# Designing a nanobody against Csx3

The target is the bacterial CRISPR-associated protein Csx3: MQNKIEIDLSNIFKTISCTNAKLSDLDQYIDMVLEQAGEGNEITLTGAAPIWLYLKIAHALHGKAKRLLYSAPGQGISDFEVFNHDPN

The starting binder is a 119-residue nanobody: QVQLAETGGGLVQPGGARTLSCAASESITSFYSIGWYRQAPGKPRELVAEIDYDGGLTYGDSLKGRFTISRDNAANTVNLQMNNLAPEDTALYYCNALVLENDMYYAYWGQGTQVTVSS

This is the structural model for those sequences.
Amino acid sequence: MQNKIEIDLSNIFKTISCTNAKLSDLDQYIDMVLEQAGEGNEITLTGAAPIWLYLKIAHALHGKAKRLLYSAPGQGISDFEVFNHDPN
Amino acid sequence: QVQLAETGGGLVQPGGARTLSCAASESITSFYSIGWYRQAPGKPRELVAEIDYDGGLTYGDSLKGRFTISRDNAANTVNLQMNNLAPEDTALYYCNALVLENDMYYAYWGQGTQVTVSS
């Protein structure tokens, strides 16, 4: 059984960088996300964050998460799957 | 530049209640989100509660059921009702706003208001 974990990227960059997301802090964002995500879990990414941060974080999770989803609450879009290493 | 001012902190006995208020210098209906974070000494800052632009609510995992966030658009404030306070709720409470401008997200913080829960 895998855990279901939601990670809000706005909380990630707000706690590390204070004002706005910075490429110079990317390694810290990745470290924080990977620690929260663990291994082999279902991860949902959400939050008000720049596209480049989503792309970098999704890439970093590809070898760690079993399944990755994106959630955009308040935008009228259902959660959708970014990748699934367990297609059944 | 958004300015945020917190009020309502102070000393509270265990089991007590307190309401924090955050006044904003611009209309809070124009923010992407507004809410509360807290930081106890030696700990990272953590989300307490926030309201997004369409009214969606998010609460920190350890705070479920005891804290309620609300906004008053006429007063241009966001309020945090805290009930059944315990010593672990002792922290500096920060108002936070997130603003989307020109495809960039900017966070603004107040100076914080101290809540101390003591026996």
């Amino acid at each position: 059984m895998q855990n279901k974990i939601e990670i809000d990227l706005s909380n990630i960059f707000k706690t590390i960088s204070c004002t706005n997301a910075k490429l110079s802090d990317l390694d810290q964002y990745i470290d924080m996300v990977l620690e929260q995500a663990g291994e082999g879990n279902e991860i949902t990414l959400t939050g008000a964050a720049p596209i480049w941060l989503y792309l970098k974080i999704a890439h970093a999770l590809h070898g760690k998460a079993k399944r990755l989803l994106y959630s955009a609450p308040g935008q009228g879009i259902s959660d959708f799957e970014v990748f699934n290493h367990d297609p059944n | 530049q958004v300015q945020l001012a917190e009020t309502g902190g102070g000393l509270v006995q265990p089991g007590g209640a307190r309401t924090l208020s955050c006044a904003a210098s611009e209309s809070i209906t124009s923010f992407y989100s507004i809410g509360w974070y807290r930081q106890a000494p030696g700990k990272p800052r953590e989300l307490v509660a926030e309201i997004d632009y369409d009214g969606g609510l998010t609460y920190g995992d350890s705070l479920k059921g005891r804290f309620t966030i609300s906004r008053d658009n006429a007063a241009n404030t966001v309020n945090l009702q805290m009930n059944n306070l315990a010593p672990e709720d002792t922290a500096l409470y920060y108002c936070n706003a997130l603003v989307l401008e020109n495809d960039m997200y900017y966070a603004y913080w107040g100076q914080g208001t101290q809540v101390t829960v003591s026996s």

The site includes a helical stretch of the target (S10 to T15), D8 on a strand, and loop residues around T19 and A48. Numbering runs sequentially along each chain and follows no antibody scheme. Every complex here is a computed model, and every outcome is a prediction rather than a measurement.

At the start, binder Y37, N96, A107 and W109 surround target K14. Binder Y37 and N96 also hydrogen-bond to this lysine, and E50 forms a salt bridge with it. Binder Y32 and Y105 rest against target A48. All mutations are in the binder, and each mutant is compared with its parent, the best design so far.

## 1. L98→I/M104→L

Under L98→I/M104→L, the predicted affinity moves downward. Both residues lie in CDR3, where L98 grazes target S10, F13, K14 and A48, and M104 just reaches target N20. The replacements stay hydrophobic but branch differently, and the mutant cannot be placed reliably on the target. Shape may matter even at light contacts, though either mutation could be responsible. Neither is kept.

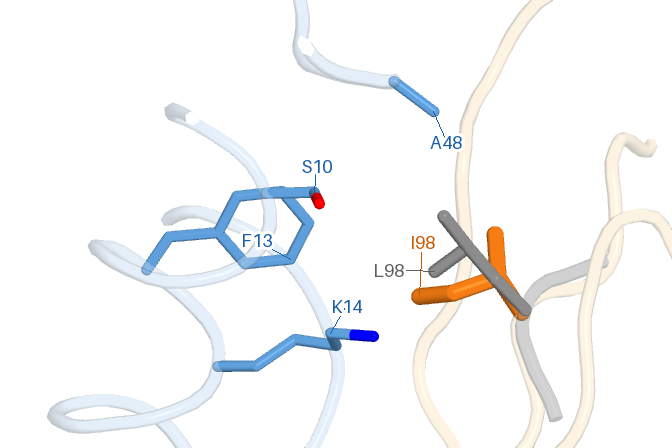
L98→I beside target S10, F13, K14 and A48, with the old side chain gray, the new one orange and target residues blue. The close-ups each come from a single predicted structure, whose polar contacts are dashed; only those that persist from model to model count as bonds in the text.

## 2. Y105→K/A107→G

If Y105→K/A107→G goes ahead, the parent is expected to remain the better binder. In CDR3, Y105 lies against target A48 and A49, while A107 fits against target K14 and T19 and shares a backbone hydrogen bond with T19. The mutant has no dependable pose and is dropped. Lysine plausibly suits the small nonpolar alanines poorly, and glycine both removes a methyl group and loosens the backbone.

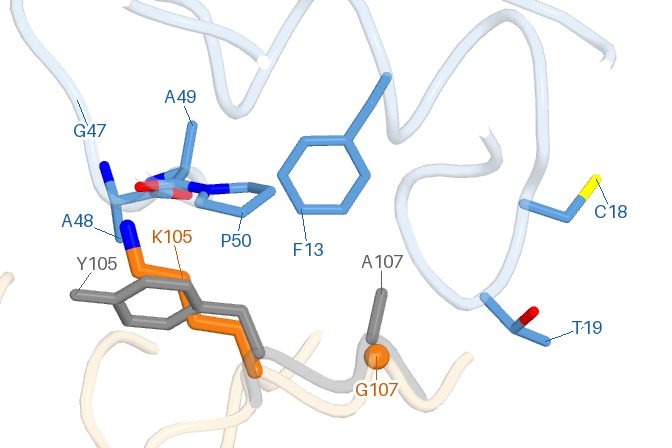
Y105→K/A107→G laid onto the parent's pose, with target F13, C18, T19, G47, A48, A49 and P50.

## 3. Y53→K

The predicted binding outlook for Y53→K is neutral. Y53, in CDR2, only brushes target G74 and Q75, and the lysine finds no lasting partner. The ring therefore seems to contribute little in this design. The parent stays.

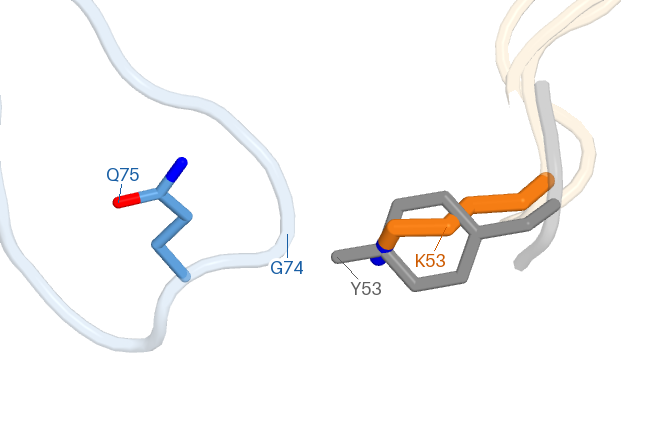
Y53→K near target G74 and Q75.

## 4. M104→A/Y105→G

The modelled interface after M104→A/Y105→G is plausibly less stable. The mutations strip away the CDR3 side chains that skim target N20 and cover target A48 and A49, and no convincing complex emerges. Losing the tyrosine's packing is a reasonable explanation, but the pair does not isolate it. Both mutations are discarded.

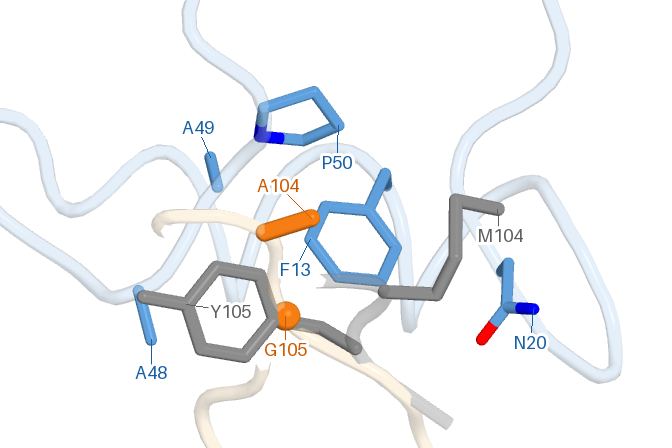
M104→A/Y105→G with target F13, N20, A48, A49 and P50.

## 5. Y53→N/A107→Y

Binding after Y53→N/A107→Y is predicted to be weaker. The mutant's placement is uncertain, so we reason from the parent, which is retained. Peripheral position 53 has already tolerated lysine, so suspicion falls on position 107. A bulky ring there could crowd target K14 and T19 and pull the backbone hydrogen bond apart.

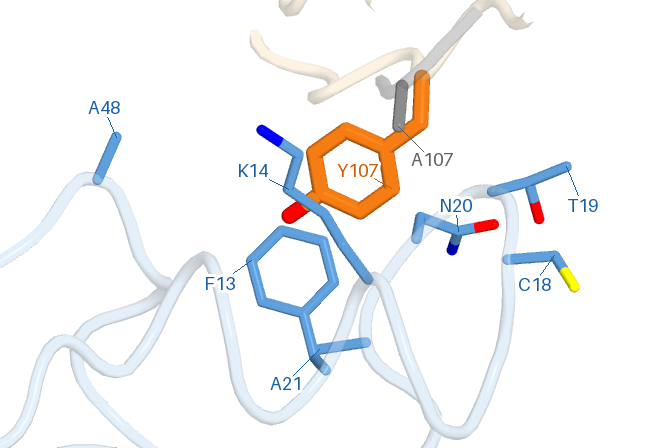
A107→Y laid onto the parent's pose, among target residues including K14, C18, T19 and N20.

## 6. N102→D

Relative to the parent, N102→D gives an equivalent binder in the prediction. Neither side chain at this CDR3 position holds a contact with the target, so the new negative charge apparently has little to act on. The mutation is not adopted.

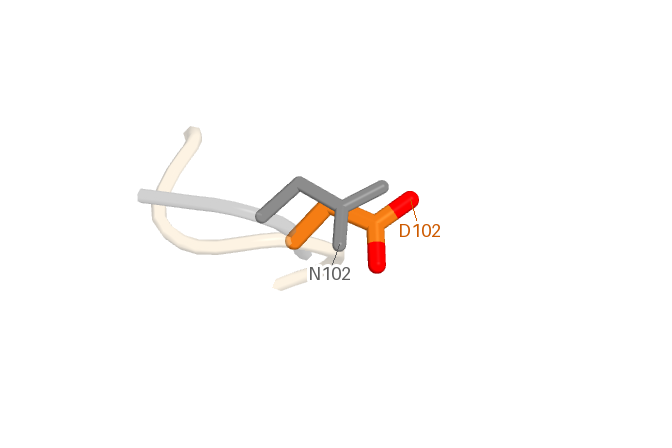
N102→D, with no target residue close enough to draw.

## 7. D54→N/L98→Y

Under D54→N/L98→Y, the computed affinity falls. D54, in CDR2, lightly touches target G74 and loses its charge. L98 becomes a larger aromatic residue, which may not fit among target S10, F13, K14 and A48. There is no trustworthy pose to confirm this, and the parent stands.

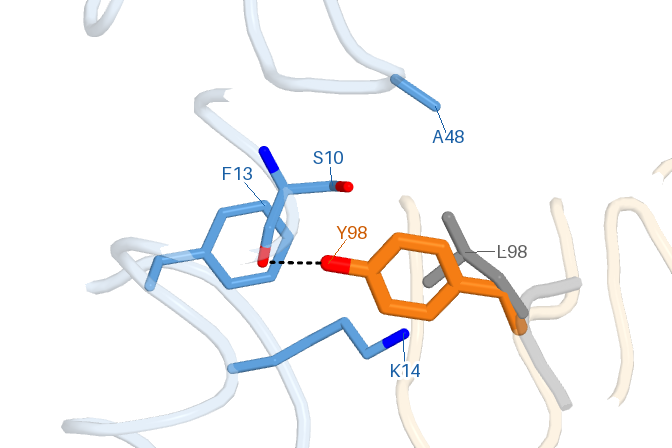
L98→Y with target S10, F13, K14 and A48.

## 8. L98→F

If L98→F is made alone, the parent is again predicted to bind better, and it is kept. Leucine's light contacts with the target helix and A48 give way to an unresolved binding mode. This time the loss belongs to position 98. Since phenylalanine is also hydrophobic, its size or flat shape is the likelier problem.

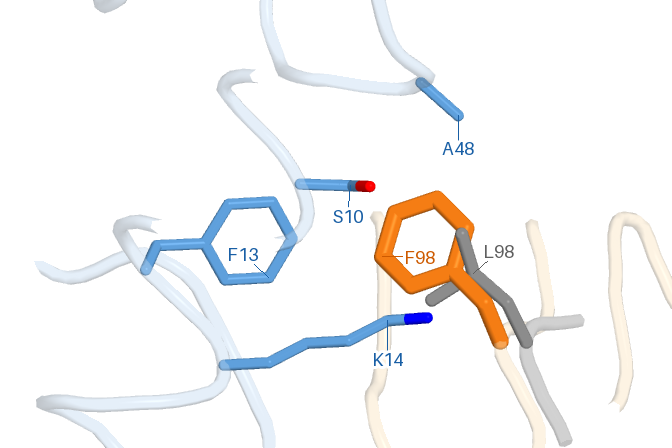
L98→F with target S10, F13, K14 and A48.

## 9. Y32→F

For Y32→F, the modelled binding outlook is likely negative. Y32, in CDR1, leans on target A48. Phenylalanine keeps the ring and lacks only the hydroxyl, yet the mutant settles into no clear pose. The parent shows no hydrogen bond from that hydroxyl to the target, so the contacts do not explain the result. Tyrosine stays.

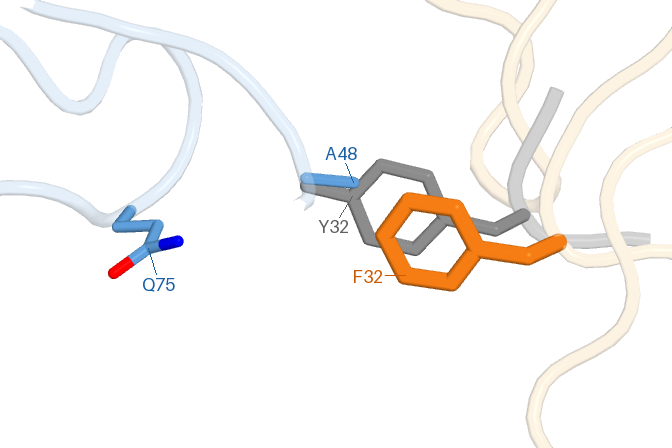
Y32→F near target A48 and Q75.

## 10. Y32→D/Y53→F

The modelled interface after Y32→D/Y53→F is plausibly as stable as before. Aspartate hardly reaches target A48, and F53 has no persistent contact, but binder L98 now settles against target F13. That gain may offset the lost packing. The parent is unchanged.

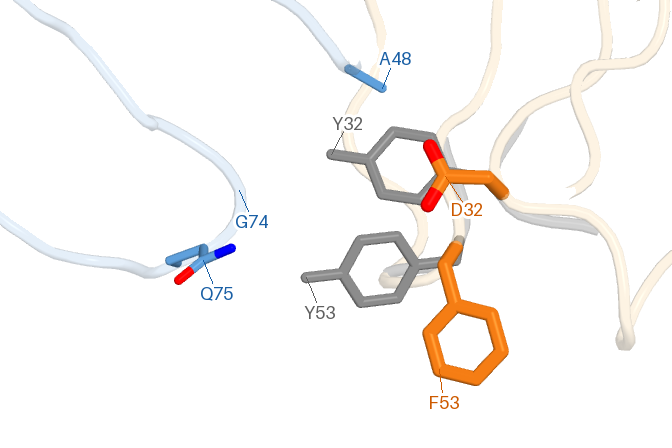
Y32→D/Y53→F with target A48, G74 and Q75.

## 11. Y53→F/Y106→I

Binding after Y53→F/Y106→I is predicted to be stronger. F53 brushes target G74 and Q75 much as tyrosine does. In CDR3, Y106 only skims target T19 and N20, whereas I106 packs against N20, and binder M104 now does too. The compact isoleucine may let the loop sit closer. The contacts point to position 106, although it is not tested alone. Both mutations enter the new parent.

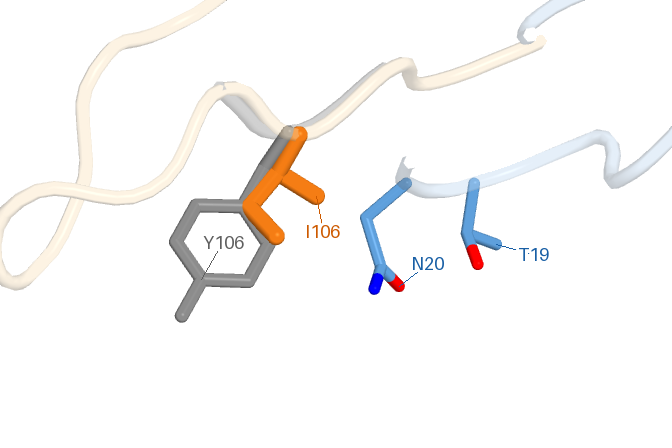
Y106→I beside target T19 and N20.

## 12. I106→H/A107→T

Relative to this parent, I106→H/A107→T makes a far poorer predicted binder. Histidine puts a polar ring where isoleucine meets target N20, and threonine adds a branch beside the backbone hydrogen bond to target T19. Either could disturb this close fit, but the mutant yields no reliable structure to inspect. It is set aside.

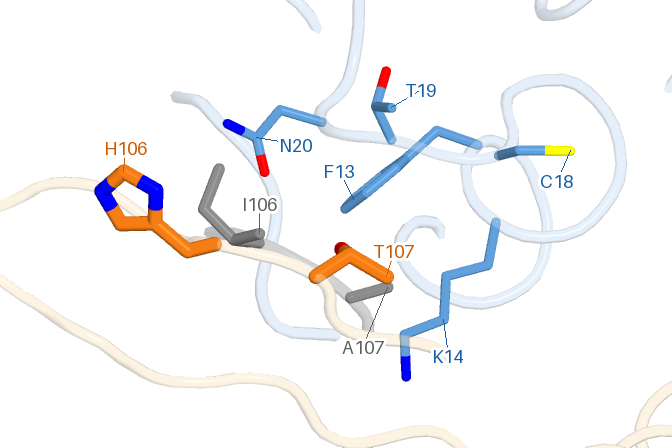
I106→H/A107→T with target F13, K14, C18, T19 and N20.

## 13. D52→K/L57→E

Under D52→K/L57→E, the predicted affinity moves upward. Neither CDR2 residue engages the target steadily in the parent. K52 now forms a salt bridge with target D8, while E57 remains without a target partner. Target D8 also lies near the like-charged binder E50, so replacing an acid with a base may ease repulsion as well. K52 is the likelier contributor, though the two are not separated. Both are carried forward.

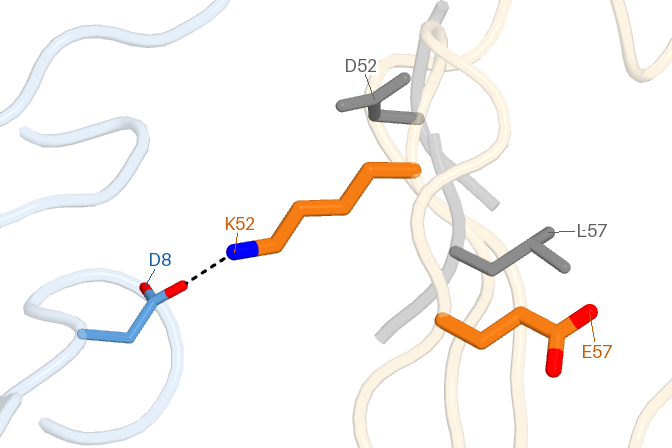
D52→K/L57→E with target D8.

## 14. E50→Q/Y105→F

If E50→Q/Y105→F goes ahead, the parent is expected to be much the better binder. Glutamine at this CDR2 position removes the like charge near target D8, but also gives up the salt bridge to target K14. Phenylalanine deletes the hydroxyl from the ring covering target A48 and A49. Losing the salt bridge is a plausible cause, but with two mutations and no credible pose, the hydroxyl cannot be dismissed. Neither is kept.

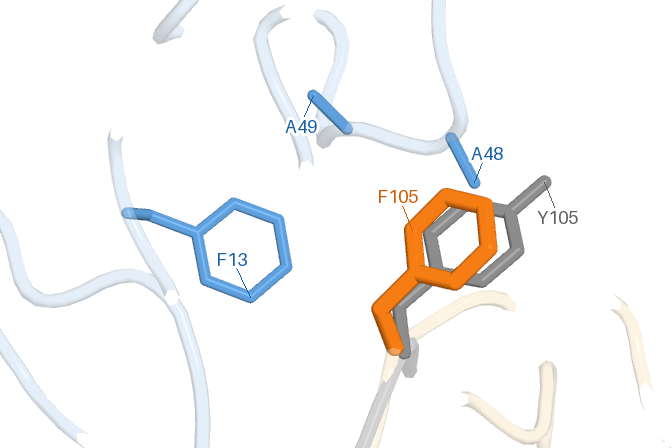
Y105→F laid onto the parent's pose, with target F13, A48 and A49.

## 15. F53→M/L98→V

The predicted binding outlook for F53→M/L98→V is strongly negative. In the current parent, F53 rests on target G74, a contact that methionine does not hold. V98 gains packing against target K14, but binder Y37 loses its hydrogen bond to that lysine and binder I106 loses its packing on target N20. A local gain can thus come with losses elsewhere, perhaps because the binder shifts. The parent stays.

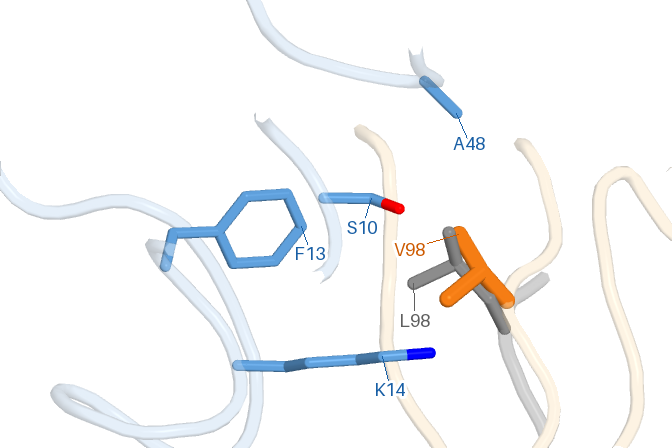
L98→V with target S10, F13, K14 and A48.

## 16. Y32→L

The modelled interface after Y32→L is plausibly more stable. Leucine touches target A48 more lightly than tyrosine does, and binder F53 no longer packs against target G74, but binder Y105 extends its contact to target P50. A smaller residue may let Y105 settle further onto this loop. Size alone cannot be the rule, since in an earlier parent phenylalanine fares worse and aspartate, paired with Y53→F, is neutral. The mutation is kept.

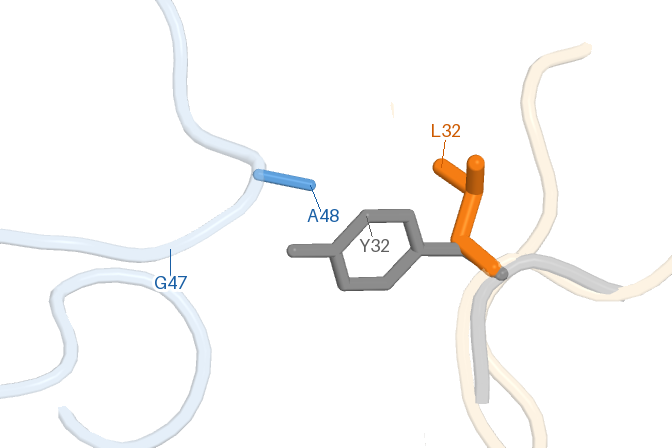
Y32→L near target G47 and A48.

## The final design and its lessons

The best design carries Y32→L/D52→K/Y53→F/L57→E/Y106→I. It is predicted to bind far better than the start, with moderate confidence in the modelled interface.

Its sequence is: QVQLAETGGGLVQPGGARTLSCAASESITSFLSIGWYRQAPGKPRELVAEIKFDGGETYGDSLKGRFTISRDNAANTVNLQMNNLAPEDTALYYCNALVLENDMYIAYWGQGTQVTVSS

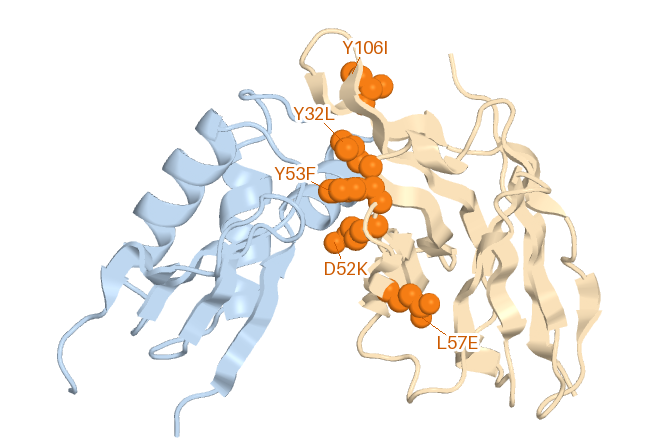
The whole final complex, with the target pale blue, the binder pale orange and side chains that differ from the start as orange spheres.

The predictions favor a binder that encloses target K14. Framework Y37 and W109 supply aromatic packing, Y37 and N96 supply hydrogen bonds, and E50 supplies the opposite charge. Around this core, binder Y37 and E50 hydrogen-bond to target N11, and W109 to the backbone of target C18. A positive side chain at binder position 52 complements target D8.

In CDR3, the models favor closely fitted, largely nonpolar side chains: L98 against target F13, M104 and I106 against target N20, and Y105 across target A48, A49 and P50. A small alanine at 107 suits the backbone pairing with target T19. In CDR1, leucine fares best of the residues tried at 32, while binder positions 53 and 102 appear more tolerant.

The predictions argue against phenylalanine at binder position 32 and aromatic rings at 98. On the less direct evidence of paired mutations, they also discourage β-branched residues at 98, neutralizing E50, and replacing M104, Y105 or A107.